# Reshaping a minibinder against a Streptomyces heme-binding protein

A phenylalanine sits among leucines in a loop of this Streptomyces heme-binding protein, forming a greasy patch next to helices that carry charged side chains. Facing this site is a 92-residue minibinder that presents four strands. Every structure here is modelled, and every change in binding is judged by computation, with no lab measurement.

Target sequence: MRGSVTVLDAGGHLLGFRRDDAAVLISGETSTRKAYTALQLDTPTADLVELVRPDGLFHTLPTALDRPLLFLAGGVPLHRDGRLIGAIGFGGGAPEQDHRIVTAAIAEADLA

Starting binder: MKKEDVAKKVLEKFGIDFDVAALEFDKEENYYFIQFIAYRENAKNYKSGEDVAEFVVYEVLGLSKSEVKELEFEEEVSESIVELVILAELEN

Co-folded model of the target and the binder:
């Protein structure tokens, strides 16, 4: 696993962060911003790409929040009993690979 | 330097109409983090993040190559958007 993983709680506070010894610094930033984005929109970042069509949606979302959103795949919200409890993000690979890593980790831990 | 100035210089150099979603410096880890996003129709000239990253860091921010320990980027090019994030770690 050549990247960084970030887990946030429902309030956006850090629950866990791990950076592999071989991971580049940017992966720490992207894993965290992907988790934050998935949490704020309760939507996997992989699915947000189609929501950013030229209607201007993302030009208004960053101004409505304290932090900018990141629309690279690899962020996924976490649910337990149908309730949003947090989010997980992975950075350092290609976005689609990052999404598959996170999705596999969620399935292995029986979280959604 | 302001996000609008960075966006303007990238537009002038590459013809890409990016919004700058983030322009940040992390004092504890000693790096810049810069985030660009554009609709695909406004980024038709986009070819690779490396050329944009080098221009932004060395020409727009004005950092010398000796000041930059590591220059990294991640990108996604989809049917809808181009997104580019850049990290420039500085020497001590």
């Amino acid at each position: 696993m050549r990247g960084s993983v970030t887990v946030l709680d429902a309030g956006g506070h850090l629950l866990g962060f791990r950076r592999d010894d071989a991971a580049v610094l940017i992966s720490g930033e992207t894993s965290t911003r992907k988790a934050y984005t998935a949490l704020q929109l309760d939507t996997p970042t992989a699915d947000l790409v189609e929501l950013v069509r030229p209607d201007g949606l993302f030009h208004t979302l960053p101004t409505a929040l304290d932090r900018p959103l990141l629309f690279l795949a690899g962020g996924v919200p976490l649910h337990r009993d149908g309730r949003l409890i947090g989010a997980i993000g992975f950075g350092g690979g290609a976005p689609e690979q990052d999404h598959r890593i996170v999705t596999a980790a969620i399935a292995e831990a029986d979280l959604a | 330097m302001k996000k609008e100035d960075v966006a303007k210089k990238v537009l002038e150099k590459f013809g890409i109409d990016f919004d700058v979603a983030a322009l940040e410096f992390d004092k504890e880890e000693n790096y810049y983090f810069i985030q660009f996003i554009a609709y695909r129709e406004n980024a038709k000239n986009y070819k690779s993040g490396e050329d944009v990253a080098e221009f932004v860091v060395y020409e727009v921010l004005g950092l010398s190559k000796s000041e930059v320990k590591e220059l990294e980027f991640e990108e996604e090019v989809s049917e809808s958007i181009v997104e580019l994030v850049i990290l420039a770690e500085l020497e001590n």

Each mutant is built on the running best and compared with it. All mutations are in the binder.

## D19Y

What does a tyrosine do in place of Asp19, on the binder's first strand?

Prediction: Binding is expected to stay about the same. Asp19 only grazes the target's His59, and the larger ring finds no steady partner. The starting design remains the running best.

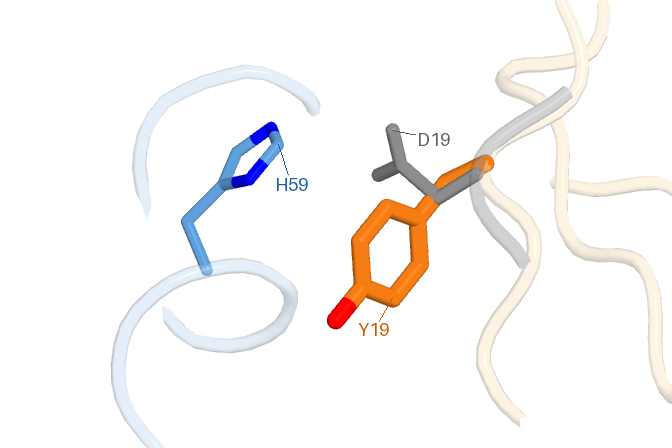
D19Y near the target's His59, with the old side chain in gray, the new one in orange and target residues in blue. The close-ups each come from a single predicted structure, whose polar contacts are dashed; the text follows the consensus of the predictions, so the two can differ.

## A21M and I81G

What if Ala21 on the first strand grows while Ile81 on the fourth loses its side chain?

Prediction: This mutant is expected to be a stronger binder, and it becomes the running best. Met21 just brushes the target's Pro68, as alanine did, and Gly81 gives up faint contacts with target Val52 and Phe71. Elsewhere, the binder's Ser80 gains a hydrogen bond to target Glu50. The benefit may be indirect, and neither mutation can be credited alone.

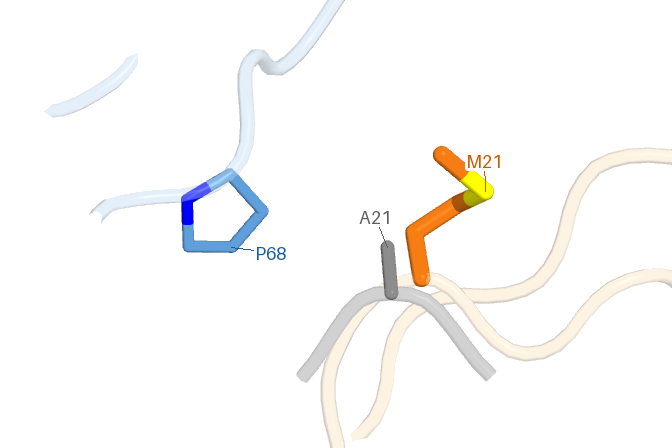
A21M beside the target's Pro68.

## Y31K and E76M

How do a lysine on the second strand and a methionine on the third fare?

Prediction: The pair is expected to hurt badly and is dropped. Tyr31 packs against the target's Leu25 and Glu29 and hydrogen-bonds to the latter, whereas lysine offers only a salt bridge to Glu29. Met76 still rests on target Leu72 and Pro95 but cannot reproduce glutamate's hydrogen bond to the Ala73 backbone. Either loss could matter.

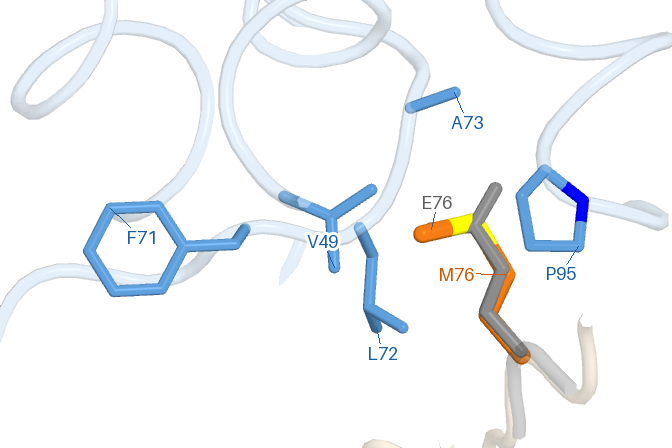
E76M with target Phe71, Leu72, Ala73 and Pro95.

## E24D and I86V

What comes of shortening both Glu24 on the first strand and Ile86 on the fourth?

Prediction: A weaker binder is expected, so the running best stands. Asp24 keeps the salt bridge to the target's Arg33, and position 86 remains at the fringe of target Ile26. The binder's Val85 shifts from target Leu70 to Leu72, but the contacts offer no clear explanation.

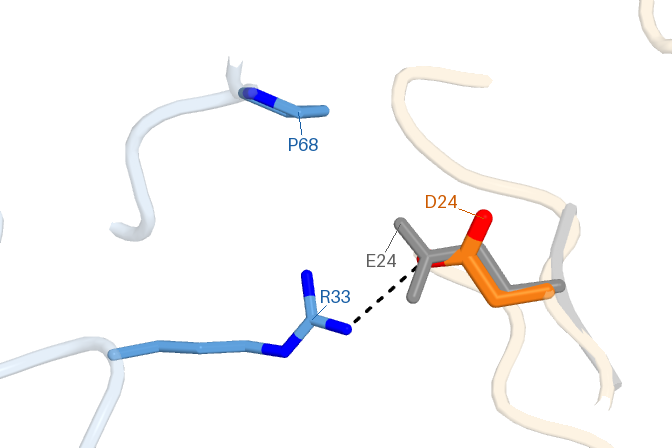
E24D with target Arg33 and Pro68.

## Y39N

What happens when Tyr39, on the second strand, becomes asparagine?

Prediction: This mutant is expected to be a much weaker binder and is set aside. The tyrosine lies against the target's Val52, Arg53 and Pro54 and hydrogen-bonds to the Val52 backbone. Asparagine reaches only Pro54, probably leaving this patch poorly covered with nothing to compensate.

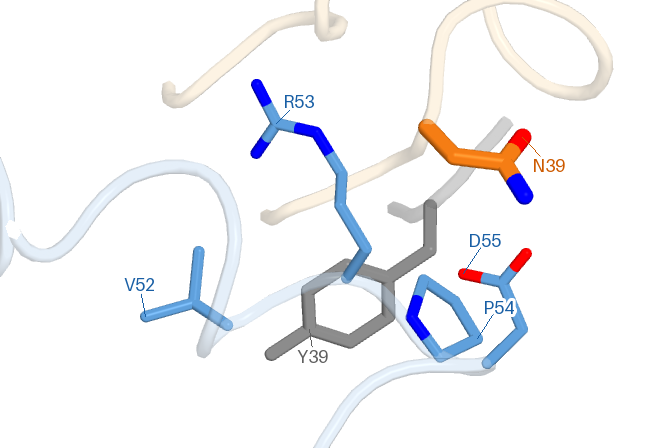
Y39N with target Val52, Arg53, Pro54 and Asp55.

## E24Y and E74H

How does the binder respond to rings in place of Glu24 and the third strand's Glu74?

Prediction: These mutations are expected to hurt severely, and neither is kept. Beforehand, Glu24 pairs with the target's Arg33, while Glu74 packs on target Ile26 and Thr30 and hydrogen-bonds to Thr30 and the Gly92 backbone. The mutant cannot be placed reliably on the target, so its contacts are unknown. Lost charge pairing or added bulk could be responsible.

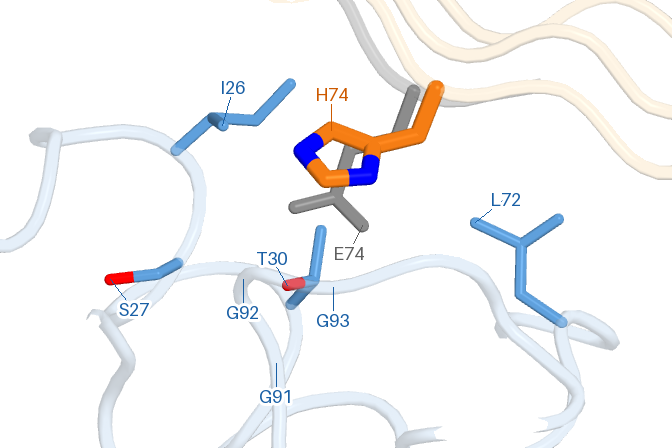
E74H with target Ile26, Thr30, Leu72 and Gly92.

## E72I and L87F

What do greasier side chains do at positions 72 and 87, on the third and fourth strands?

Prediction: Far weaker binding is expected, and the running best is unchanged. Ile72 still meets the target's Val24 and Ile26 but lacks glutamate's hydrogen bond to the Ile26 backbone. Leu87 covers target Leu25 and Ile26, while phenylalanine touches only Ile26. The binder's Tyr31 also leaves Leu25, suggesting a poorer fit around this helix.

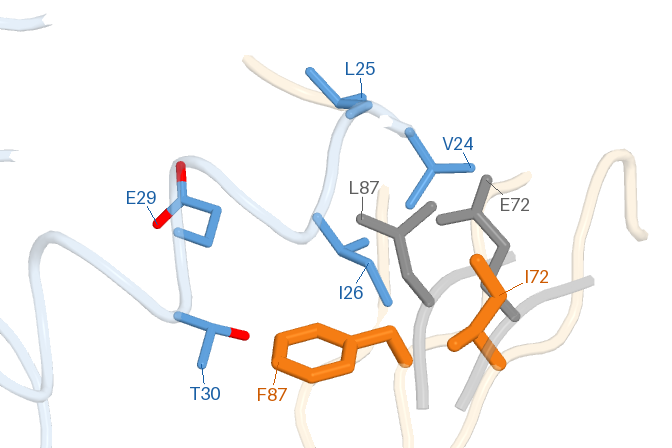
E72I and L87F with target Val24, Leu25 and Ile26.

## Q35N

What is the effect of trimming one carbon from Gln35 on the second strand?

Prediction: The mutation is expected to help, and it joins the running best. Both amides hydrogen-bond to the backbone of the target's Leu69. The binder's Tyr39 now reaches target Val49 and its Val85 reaches target Leu72, although binder Ile37 leaves Phe71. Perhaps the shorter amide lets the sheet settle more comfortably against the loop.

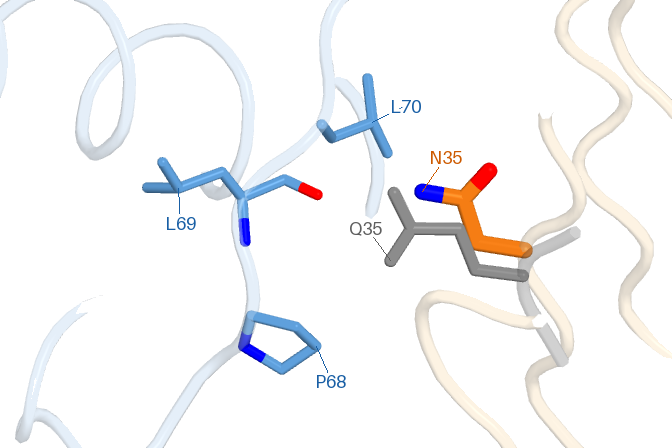
Q35N with target Pro68, Leu69 and Leu70.

## R40D and S80I

What if two binder loop positions change, with a charge reversal at 40 and an isoleucine at 80?

Prediction: The result is expected to be a weaker binder and is not kept. Arg40 forms a salt bridge with the target's Glu50 and lies against the like-charged Arg53, whereas Asp40 pairs with Arg53. Ile80 preserves serine's packing on target Val49 and Glu50 but loses the Glu50 hydrogen bond. The new charge pair apparently fails to repay the lost polar links to Glu50.

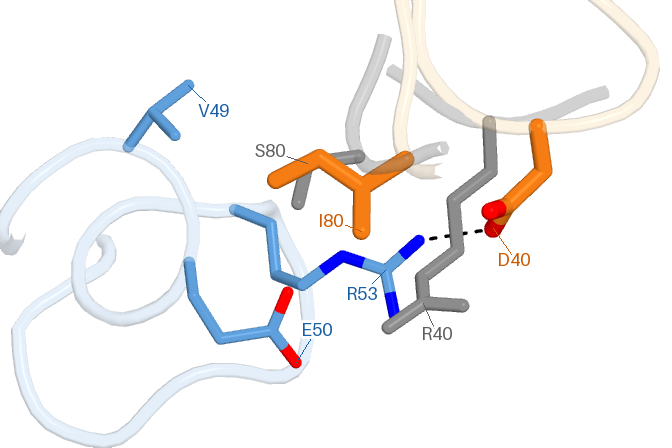
R40D and S80I with target Val49, Glu50 and Arg53.

## D19Y and Y39S

How does a tyrosine at 19 fare alongside a serine at 39?

Prediction: Together they are expected to make a stronger binder, which becomes the running best. Ser39 gives up tyrosine's packing on the target's Val49, Arg53 and Pro54, and only skims Val52. Tyr19 rests on target Phe58, where aspartate had no steady contact, and the binder's Ile37 gains Val52 and Phe58.

On earlier designs, D19Y alone was neutral and Y39N was costly. This suggests that a small residue at 39 is workable when other side chains take over the packing, though Y39S is never tested alone.

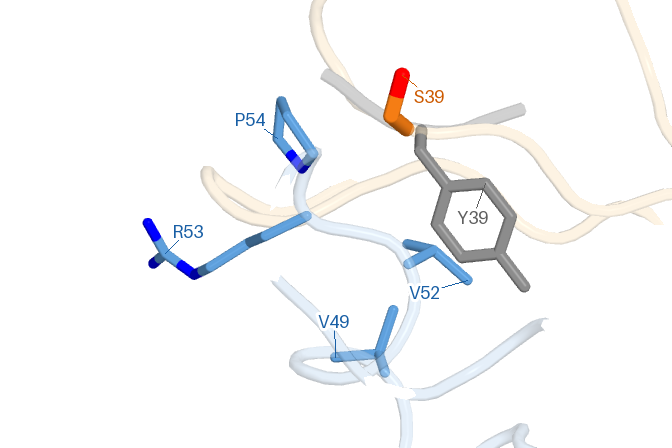
Y39S with target Val49, Val52, Arg53 and Pro54.

## E74P

What does proline do in place of Glu74 on the third strand?

Prediction: It is expected to hurt and is left behind. Pro74 packs on the target's Ile26 and Leu72 but makes no hydrogen bond to Thr30 or Gly92. The binder's Glu72 also loses its bond to the Ile26 backbone. Proline is rigid and has no backbone NH, so it may distort the strand.

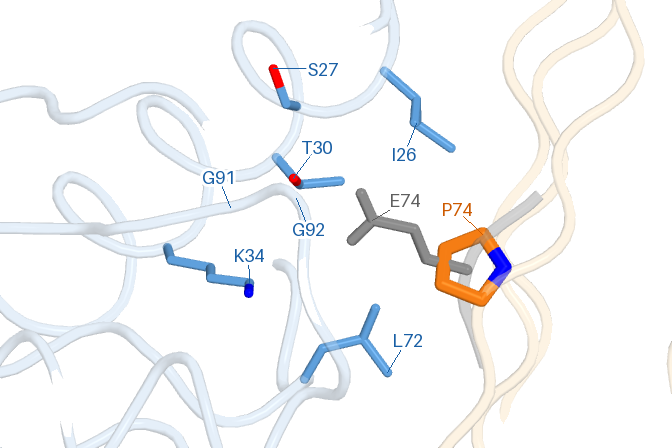
E74P with target Ile26, Thr30, Leu72 and Gly92.

## M21L and I37E

What follows from a leucine at 21 and a glutamate at the second strand's position 37?

Prediction: This mutant is expected to be a far weaker binder and is discarded. Leu21 keeps methionine's contact with the target's Phe71 but trades Leu69 for Pro62. Ile37 lies against target Val52, Phe58 and Phe71, while glutamate leaves both rings and bonds to the Arg53 backbone. The binder's Tyr19 loses Phe58, and its Asn35 loses the Leu69 bond. A charge in this oily cluster is a plausible culprit, though M21L may contribute.

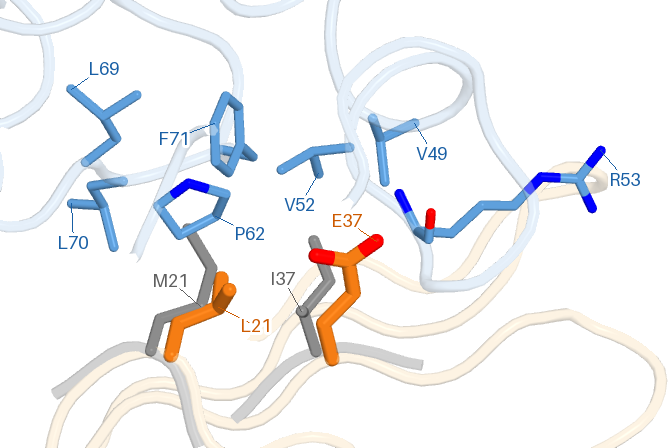
M21L and I37E with target Val52, Arg53, Pro62, Leu69 and Phe71.

## E79I

What happens when Glu79, in a binder loop, becomes isoleucine?

Prediction: Little change in binding is expected, and Glu79 stays. It has only a glancing contact with the target's Arg53, and isoleucine has no lasting one, so this position probably contributes little.

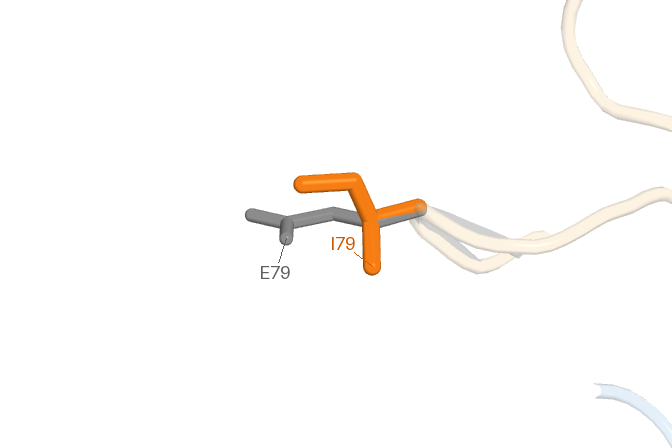
E79I, with no target residue close enough to be drawn.

## E24D and E75F

How does Asp24 behave when paired with a phenylalanine at 75 on the third strand?

Prediction: The combination is expected to hurt a great deal, so the running best holds. The salt bridge to the target's Arg33 survives, and Phe75 loses only glutamate's faint contacts with target Leu72 and Pro95. However, the binder's Tyr19, Met21 and Ala22 let go of target Phe58, Leu69 and Pro68, respectively. The shorter acid may pull the first strand out of place, but it is never tested alone.

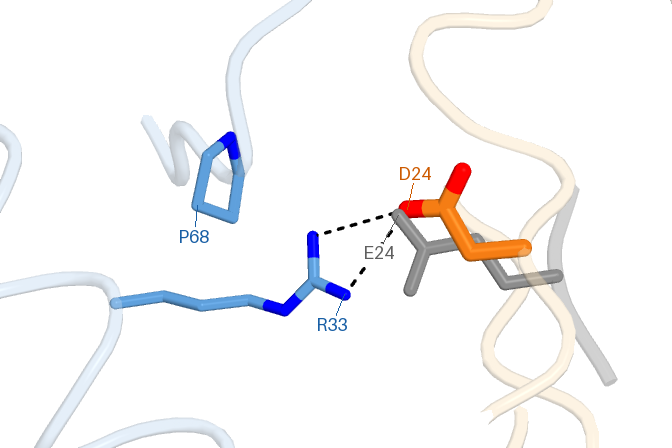
E24D with target Arg33 and Pro68.

## E72D and E74D

What if both of these third-strand glutamates become aspartate?

Prediction: Binding is expected to be roughly unchanged, and the glutamates stay. Asp72 keeps touching the target's Ile26 but loses its backbone bond and the Val24 contact. Asp74 moves from target Ile26 and Thr30 to Leu72, drops its hydrogen bonds and remains near the like-charged Asp98. Those bonds appear dispensable, so the lost bond alone is unlikely to explain the earlier E72I and L87F result.

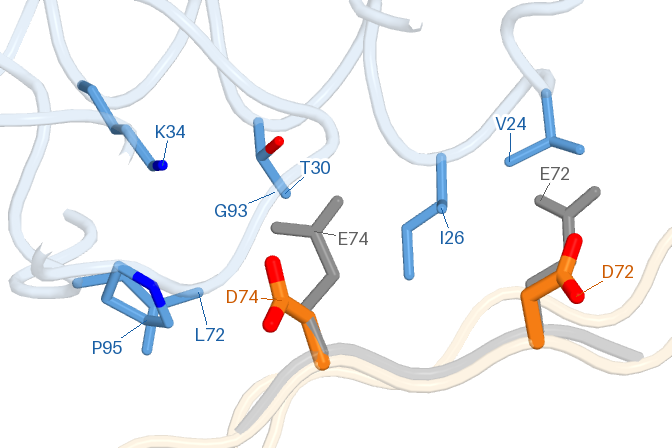
E72D and E74D with target Val24, Ile26, Thr30 and Leu72.

## E74S

What does a serine do at position 74?

Prediction: It is expected neither to help nor to hurt appreciably, and is not adopted. Serine only skirts the target's Ile26, Leu72, Gly93 and Pro95. Losing glutamate's hydrogen bonds may be offset by removing a negative charge near target Asp98. It also suggests that proline's cost comes from its shape.

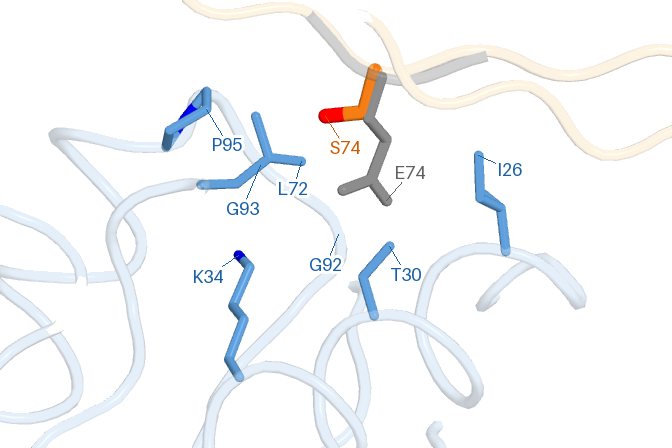
E74S with target Ile26, Thr30, Leu72, Gly93 and Pro95.

## What this target wants

The overall best design carries D19Y, A21M, Q35N, Y39S and I81G. It is predicted to bind far more strongly than the start, with a confidently modelled interface.

Final binder: MKKEDVAKKVLEKFGIDFYVMALEFDKEENYYFINFIASRENAKNYKSGEDVAEFVVYEVLGLSKSEVKELEFEEEVSESGVELVILAELEN

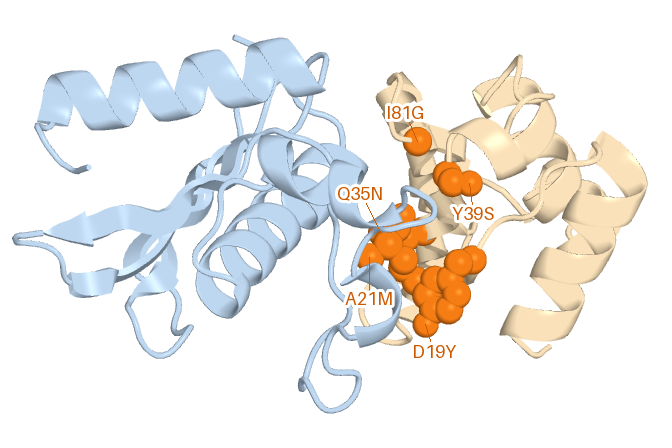
The final complex, with the target in pale blue, the binder in pale orange and side chains that differ from the start as orange spheres.

The predictions favor hydrophobic cover for the target's Val52, Phe58 and Leu69-to-Leu72 loop, supplied by the binder's Tyr19, Met21, Phe33, Ile37 and Val85. They also favor polar groups that meet the target's exposed backbone: a short amide at binder position 35 for Leu69, Glu76 for Ala73, and the unmutated Glu83 for Phe71 and Leu72.

Along the target's helix, the favored designs keep binder Glu24 against Arg33, Tyr31 against Leu25 and Glu29, and Leu87 against Leu25 and Ile26. Binder Ser80 gives a polar contact near target Glu50 and Arg53. These preferences rest largely on paired mutations, so individual contributions are uncertain.

Binder positions 72 and 74 tolerate shorter acids, 74 also accepts serine, and 79 seems permissive. The predictions argue against proline at 74 and against shrinking Tyr39 without replacement packing. More tentatively, they disfavor a charge at 37, a ring at 87 and either of the replacements tried for Glu24.